Designing a minibinder against BetI

The target was BetI, a helix-turn-helix transcriptional regulator from Escherichia coli O8.

Target sequence: MPKLGMQSIRRRQLIDATLEAINEVGMHDATIAQIARRAGVSTGIISHYFRDKNGLLEATMRDITSQLRDAVLNRLHALPQGSAEQRLQAIVGGNFDETQVSSAAMKAWLAFWASSMHQPMLYRLQQVSSRRLLSNLVSEFRRELPREQAQEAGYGLAALIDGLWLRAALSGKPLDKPLAHSLTRHFITQHLPTD

Starting minibinder of 79 residues: MSEIEKVGKKVYDKMNSKHKNGVLSESGKMFAKYMEKYEKGELLASEVSEIYYLVDDSDGAEELFDLLDEFADLFEDEQ

Co-folded model of the target and the binder:
């Protein structure tokens, strides 16, 4: 039998150990040896499957962005007939899902954003995540707005989501979800036609 | 073929370009289902807004997003 199940378990352990290391000491000070120890694997396993610390960050961020995708899609699938307003609020909710706003996830995202500016594979992953959010928001606004207004509203909401998230990440305090939802809901209603 | 069907074919072909020997991508298979709904007049605007979650981070993702934006825009123009 192939060892894919064991490799998958070790991959999860390494991702969790990487998040833990970044959370405790930051990306710069986290070492392959520390991550291997936390995961209960040899450093040779890391070299074989991930090459280096950037490879571990890539694997970690693929997992986190997959969780983001799932958080948004799960909420949207509950609203297949939902209004643009309801679905925009669902997209916001997915971006503030618990998987995205933990201390470890926030520090990993910040390390990822910084690294992506110099690492082509990380940049591509970051671009997919960014374009996905923007296009998703614009397409929901487009249901009620002309093209140019929908693009502006979508860009504004993406920026508001990122800004609220970033301010929470830098504050050292948990995201104030009721406030974040209130501010984004207000933005959405201000940009949709009244009926 | 209408313009939106032409763009839809470009999306489908692009999603499958990374697969060889007749193997279709999961993204391509899912997009084909959206096109079937479109051809029957059953595709919802809400379903169109979800197509962006079919894009992975492979090479050519930016071009694929551009095609999907064009597809979505043509769809909305028809509504």
């Amino acid at each position: 039998m192939p060892k894919l199940g064991m490799q998958s378990i070790r991959r999860r352990q390494l991702i969790d150990a990487t998040l833990e290391a970044i959370n405790e000491v930051g990306m710069h000070d986290a070492t392959i040896a520390q991550i291997a120890r936390r995961a209960g694997v040899s450093t040779g396993i890391i070299s074989h499957y991930f090459r280096d610390k950037n490879g571990l960050l890539e694997a970690t961020m693929r997992d986190i962005t997959s969780q983001l995708r799932d958080a948004v899609l799960n909420r949207l699938h509950a609203l297949p007939q939902g209004s643009a307003e309801q679905r925009l609020q669902a997209i916001v909710g997915g971006n503030f899902d618990e998987t995205q706003v933990s201390s470890a996830a926030m520090k990993a995202w910040l390390a990822f954003w910084a690294s992506s500016m110099h690492q082509p594979m990380l940049y591509r992953l970051q671009q997919v995540s960014s374009r996905r959010l923007l296009s998703n928001l614009v397409s929901e606004f487009r249901r009620e707005l002309p093209r140019e207004q929908a693009q502006e509203a979508g860009y504004g909401l993406a920026a508001l989501i990122d800004g609220l998230w970033l301010r929470a990440a830098l504050s050292g305090k948990p995201l104030d979800k009721p406030l974040a939802h209130s501010l984004t809901r207000h933005f959405i209603t201000q940009h949709l036609p009244t009926d | 073929m209408s313009e939106i069907e032409k763009v839809g074919k470009k999306v489908y072909d692009k999603m499958n370009s990374k697969h060889k020997n007749g193997v279709l991508s999961e993204s391509g298979k899912m997009f084909a289902k959206y096109m079937e709904k479109y051809e029957k007049g059953e595709l919802l605007a809400s379903e169109v807004s979800e197509i962006y979650y079919l894009v992975d981070d492979s090479d050519g993702a930016e071009e694929l997003f551009d095609l999907l934006d064009e597809f979505a825009d043509l769809f909305e123009d028809e509504q």

The site was mostly helical and rich in arginine, including target R87, R124, R131 and R142, with nonpolar patches around L73 and V128. The binder faced it with helices 3 and 4 and the loop between them. Every structure and every gain, loss or tie described here was computed, not measured. Each variant was built on the baseline, the best design so far, and all substitutions were in the binder.

1. M30L+V55I+A72I+E76A left computed binding about level. I72 gained contact with target S139, and A76 still touched target R142. I55 kept the hydrogen bond to target R132, which used the binder's backbone, while L30 made no lasting contact.

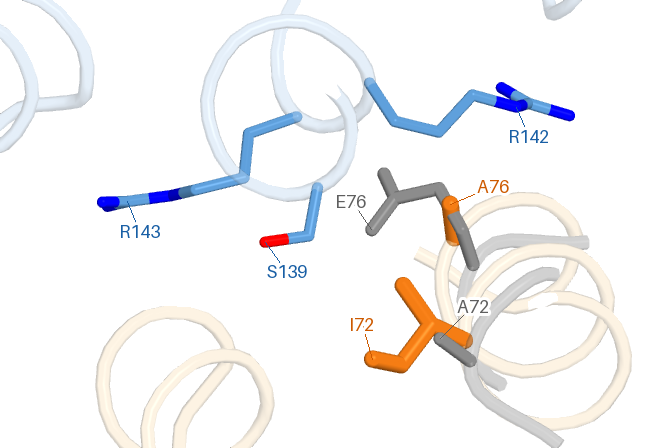
E76A and A72I are shown near target S139, R142 and R143, with old side chains gray, new ones orange and target residues blue. Throughout, dashed lines are the polar contacts of just the one model drawn; the text counts only contacts that most of the models share.

2. Y52S+D57I+F65N+E76Y roughly tied with the baseline in the prediction. I57 exchanged a salt bridge to target R62 for packing that included M121, and N65 lost the phenyl ring's contacts with target V128 and R132. S52 and Y76 gained hydrogen bonds to the target backbone, perhaps compensating.

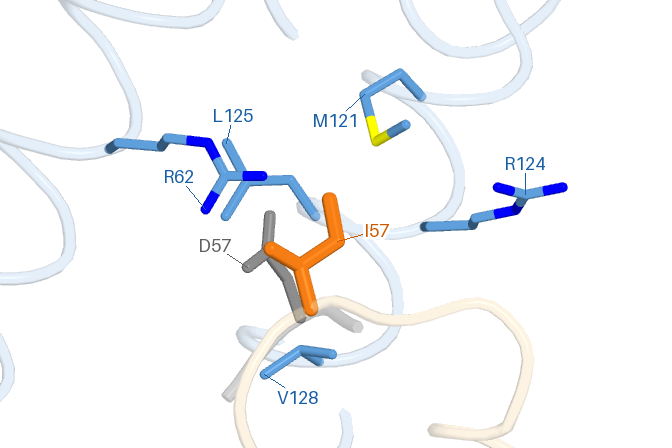
D57I is shown with target R62, M121, R124 and L125.

3. V55I+A61F+A72I+F75M made the modelled interaction slightly stronger and became the baseline. Where A61 had grazed target V128, F61 lay against R124, Q127 and V128. I72 reached target S139, I55 kept its backbone bond, and M75 stayed off the interface. The added packing plausibly helped, although no substitution was tested alone.

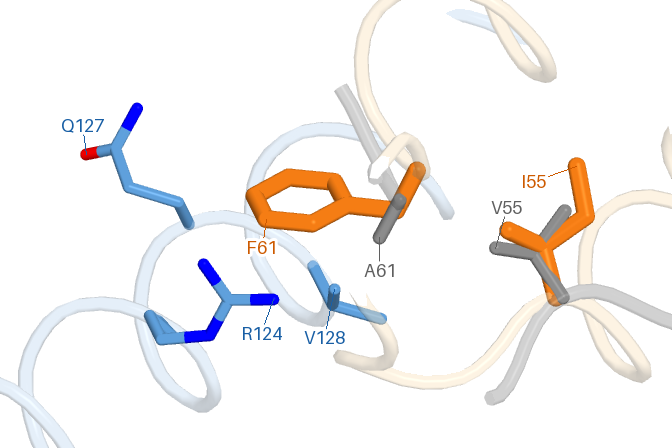
A61F and V55I are shown with target R124, Q127 and V128.

4. M15L+V23P+A45Y+I51M was expected to reduce affinity. Y45, in helix 3, reached target R143, but binder Y53 lost its backbone bond to target R132. The other substituted residues had no steady target contact, so any harm from them was presumably indirect.

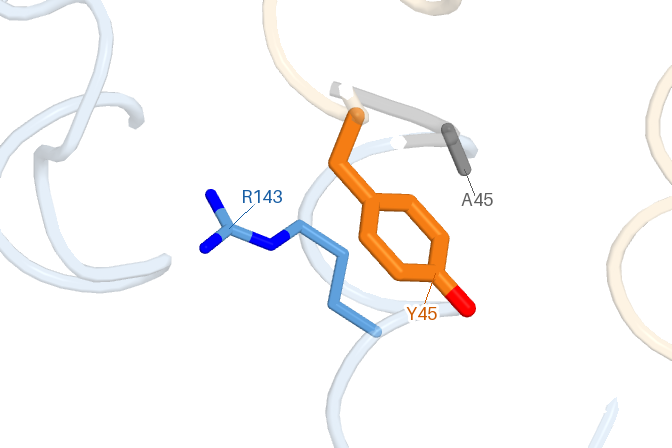
A45Y is shown beside target R143.

5. E26P+M30L+A45Y+E76A hardly changed predicted binding. Y45 rested against target S139 and R143 and hydrogen-bonded to the S139 backbone, while A76 gave up contact with R143. Neither helix 2 substitution engaged the target. The binder's loop lost backbone bonds to target R124, possibly offsetting the gain.

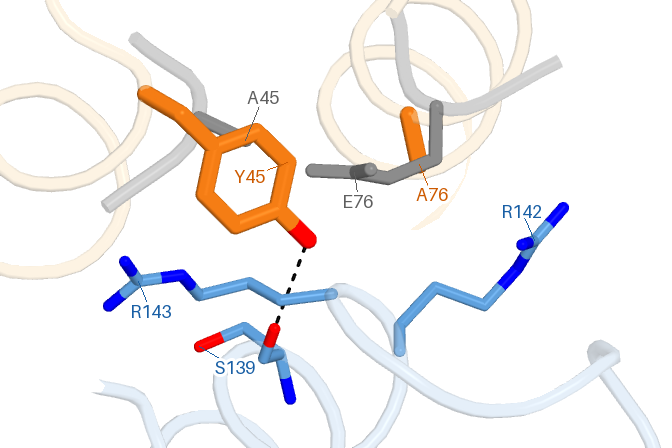
A45Y and E76A are shown with target S139, R142 and R143.

6. With L44H+E50Y+D56W+F65E, computed binding went down sharply. The pose shifted, and Y50 lacked the glutamate's salt bridge to target R87 and hydrogen bond to H77. E65 paired with target R131 but left V128. Although H44 reached target P80 and W56 spread over target M121 and L125, the new contacts apparently could not replace the old.

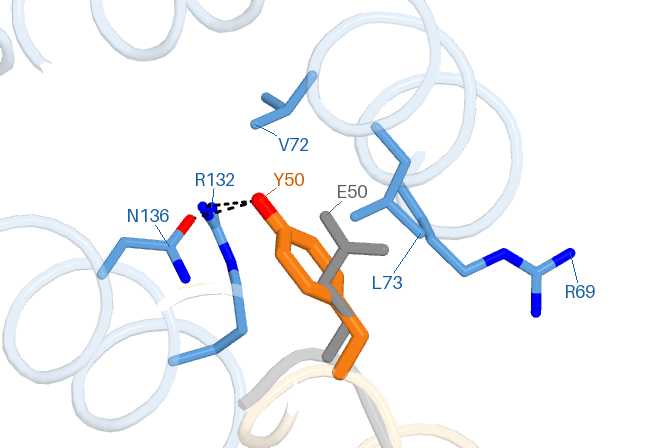
E50Y is shown near target R69, L73 and N136, with the old binder laid onto the new pose.

7. S46D+E50W+E76Q+D77S was predicted to diminish binding. D46 lost a backbone bond to target R87, and W50 retained only the contact with target L73. Q76 packed as before, but S77 replaced salt bridges to target R142 and R147 with a hydrogen bond to R142. Lost charge pairing was a likely cost.

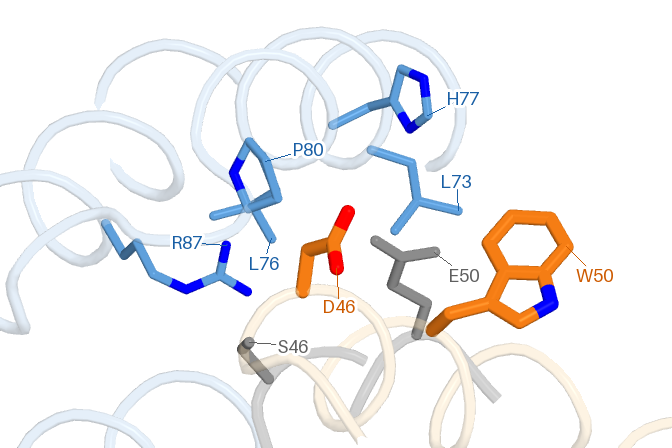
S46D and E50W are shown near target L73, H77 and R87, with the old binder laid onto the new pose.

8. S49Q+E50S+Y52S+F65E came out far behind in the prediction. The new residues hydrogen-bonded to target S135 or N136, but S50 no longer reached target L73, L76, H77 or R87, and E65 left target V128. Since variant 2 had tolerated Y52S and the loss of F65, removing E50 was a plausible cause, though F65E could also have contributed.

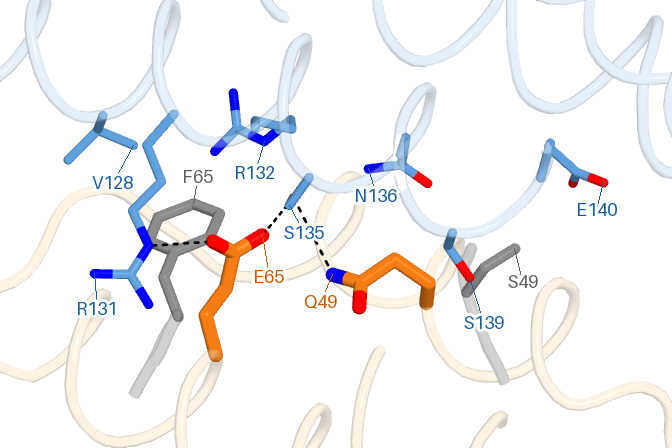
F65E and S49Q are shown with target V128, R131, S135 and N136.

9. S49Q+Y52L+Y53D+D73L made the modelled interaction much weaker. The binder could not be placed reliably, so its new contacts were unknown. Previously, Y53 had nestled among target R69, V72, L73, R132 and N136, and D73 had paired with target R142 and R147. Aspartate would poorly replace that ring, and leucine cannot form salt bridges.

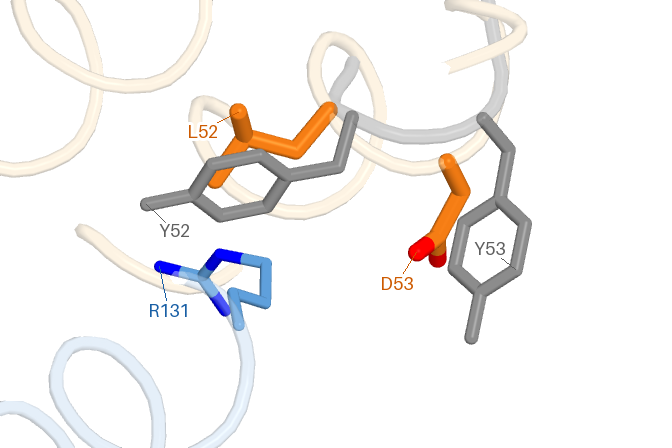
Y53D and Y52L are shown with target R131, with the old binder laid onto the new pose.

10. S17A+E47D+E76A was expected to leave affinity much the same. Neither A17 nor D47 held the target, and E47 had only brushed target P80. A76 lost target R143 but kept R142, again suggesting that this glutamate was dispensable.

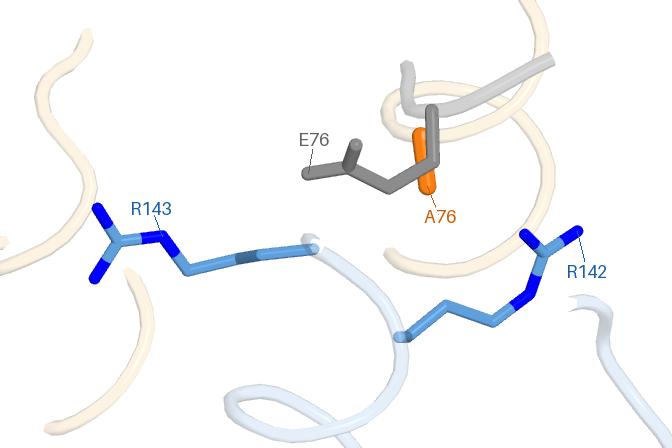
E76A is shown with target R142 and R143.

11. Y12F+M35K+A45Y+E76A came out ahead in the prediction and became the baseline. Y45 gained packing against target S139 and R143 and a bond to the S139 backbone, while A76 kept target R142. Variant 5 had made these contacts without benefit, and neither F12 nor K35 steadily touched the target, so the contacts did not fully explain the gain.

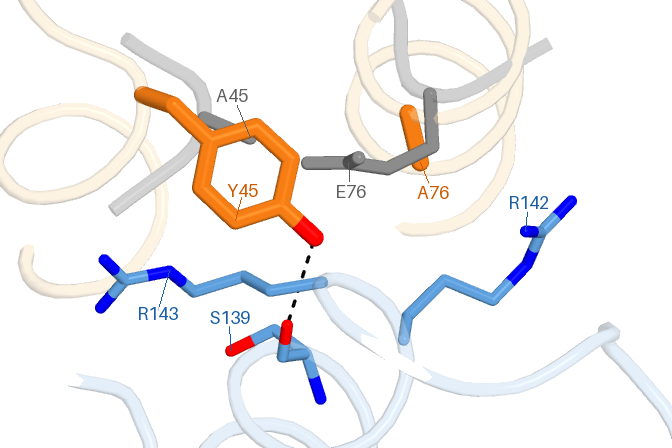
A45Y and E76A are shown beside target S139, R142 and R143.

12. Computed binding held about steady with Y52F+F61A+D77E. F52 still met target S135, and E77 preserved the salt bridge to target R142. A61 surrendered most of the packing around target V128, suggesting that the ring was not essential in this setting.

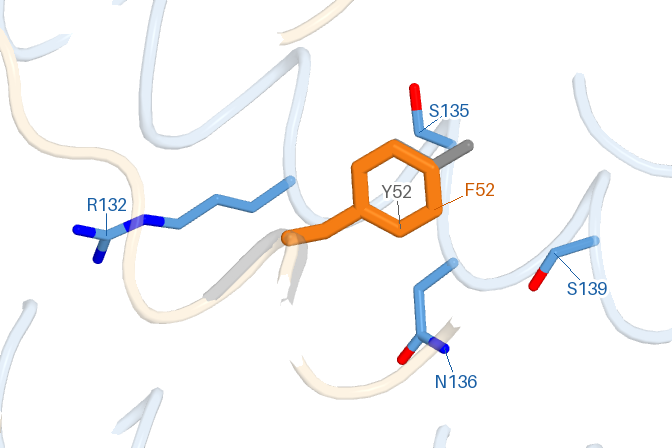
Y52F is shown with target R132, S135, N136 and S139.

13. The modelled interaction got weaker with M30A+Y52F+L54A. A30 lost the methionine's contact with target L73, and binder Y34 lost its hydrogen bond to target H77, while F52 retained target S135. L54 had made no lasting target contact, so trimming it may have loosened the binder's own packing.

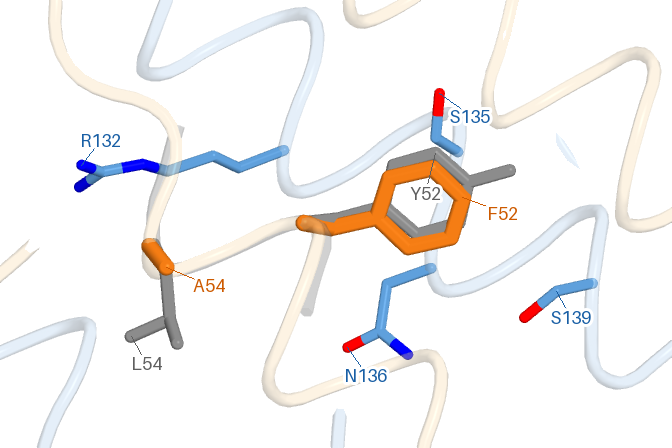
Y52F and L54A are shown with target R132, S135 and N136.

14. H19F+G22K+E47D was predicted to boost binding slightly and was carried forward. None of these positions steadily contacted the target before or after. Binder S49 regained hydrogen bonds to target R87 and N136, so the effect may have been indirect.

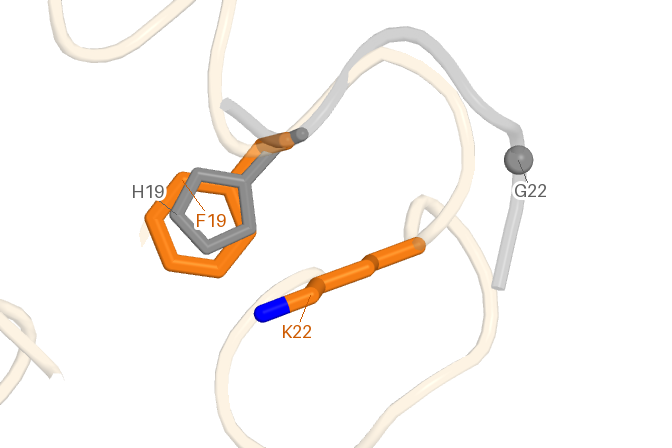
H19F and G22K are shown, with no target residue close enough to draw.

15. With K22G+Y45A+Y52F+I72A, computed binding went down. A45 lost the tyrosine's hold on target S139 and R143, and A72 only skimmed S139. F52 kept its contact and G22 made none, so reduced coverage around target S139 was a reasonable explanation.

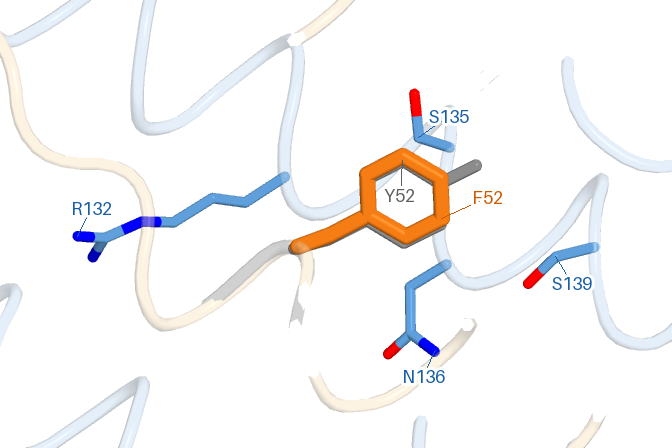
Y52F is shown beside target R132, S135, N136 and S139.

Variant 14 was the best overall, far ahead of the start in predicted binding and with a confidently modelled interface. It carried Y12F+H19F+G22K+M35K+A45Y+E47D+V55I+A61F+A72I+F75M+E76A.

Final sequence: MSEIEKVGKKVFDKMNSKFKNKVLSESGKMFAKYKEKYEKGELLYSDVSEIYYLIDDSDGFEELFDLLDEFIDLMADEQ

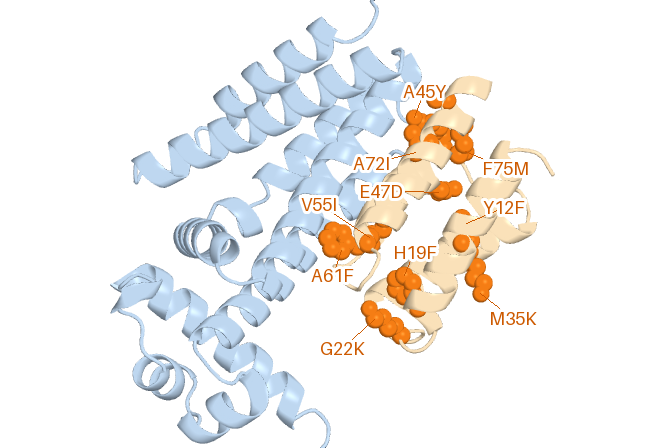
The final complex is shown with the target pale blue, the binder pale orange and side chains that differ from the start as orange spheres.

The predictions favored a binder that combined acidic partners for the target's arginines with aromatic packing. In helix 3, this meant glutamate at position 50, facing target H77 and R87, and tyrosine at 53, lying against target V72 and L73 while bonding to N136. Serines at 46 and 49 supplied hydrogen bonds around target R87, and binder Y45 and I72 covered target S139. In helix 4, binder D66 and D69 paired with target R131, and acids at 73 and 77 met the region of target R142 and R147.

Binder positions 52, 61 and 76 tolerated smaller side chains in some combinations. The predictions disfavored variants that replaced E50, put an acid at 53 or 65, removed the charge at 73 or 77, or trimmed M30 with L54 or Y45 with I72. Because substitutions always came in groups, these preferences remained inferences.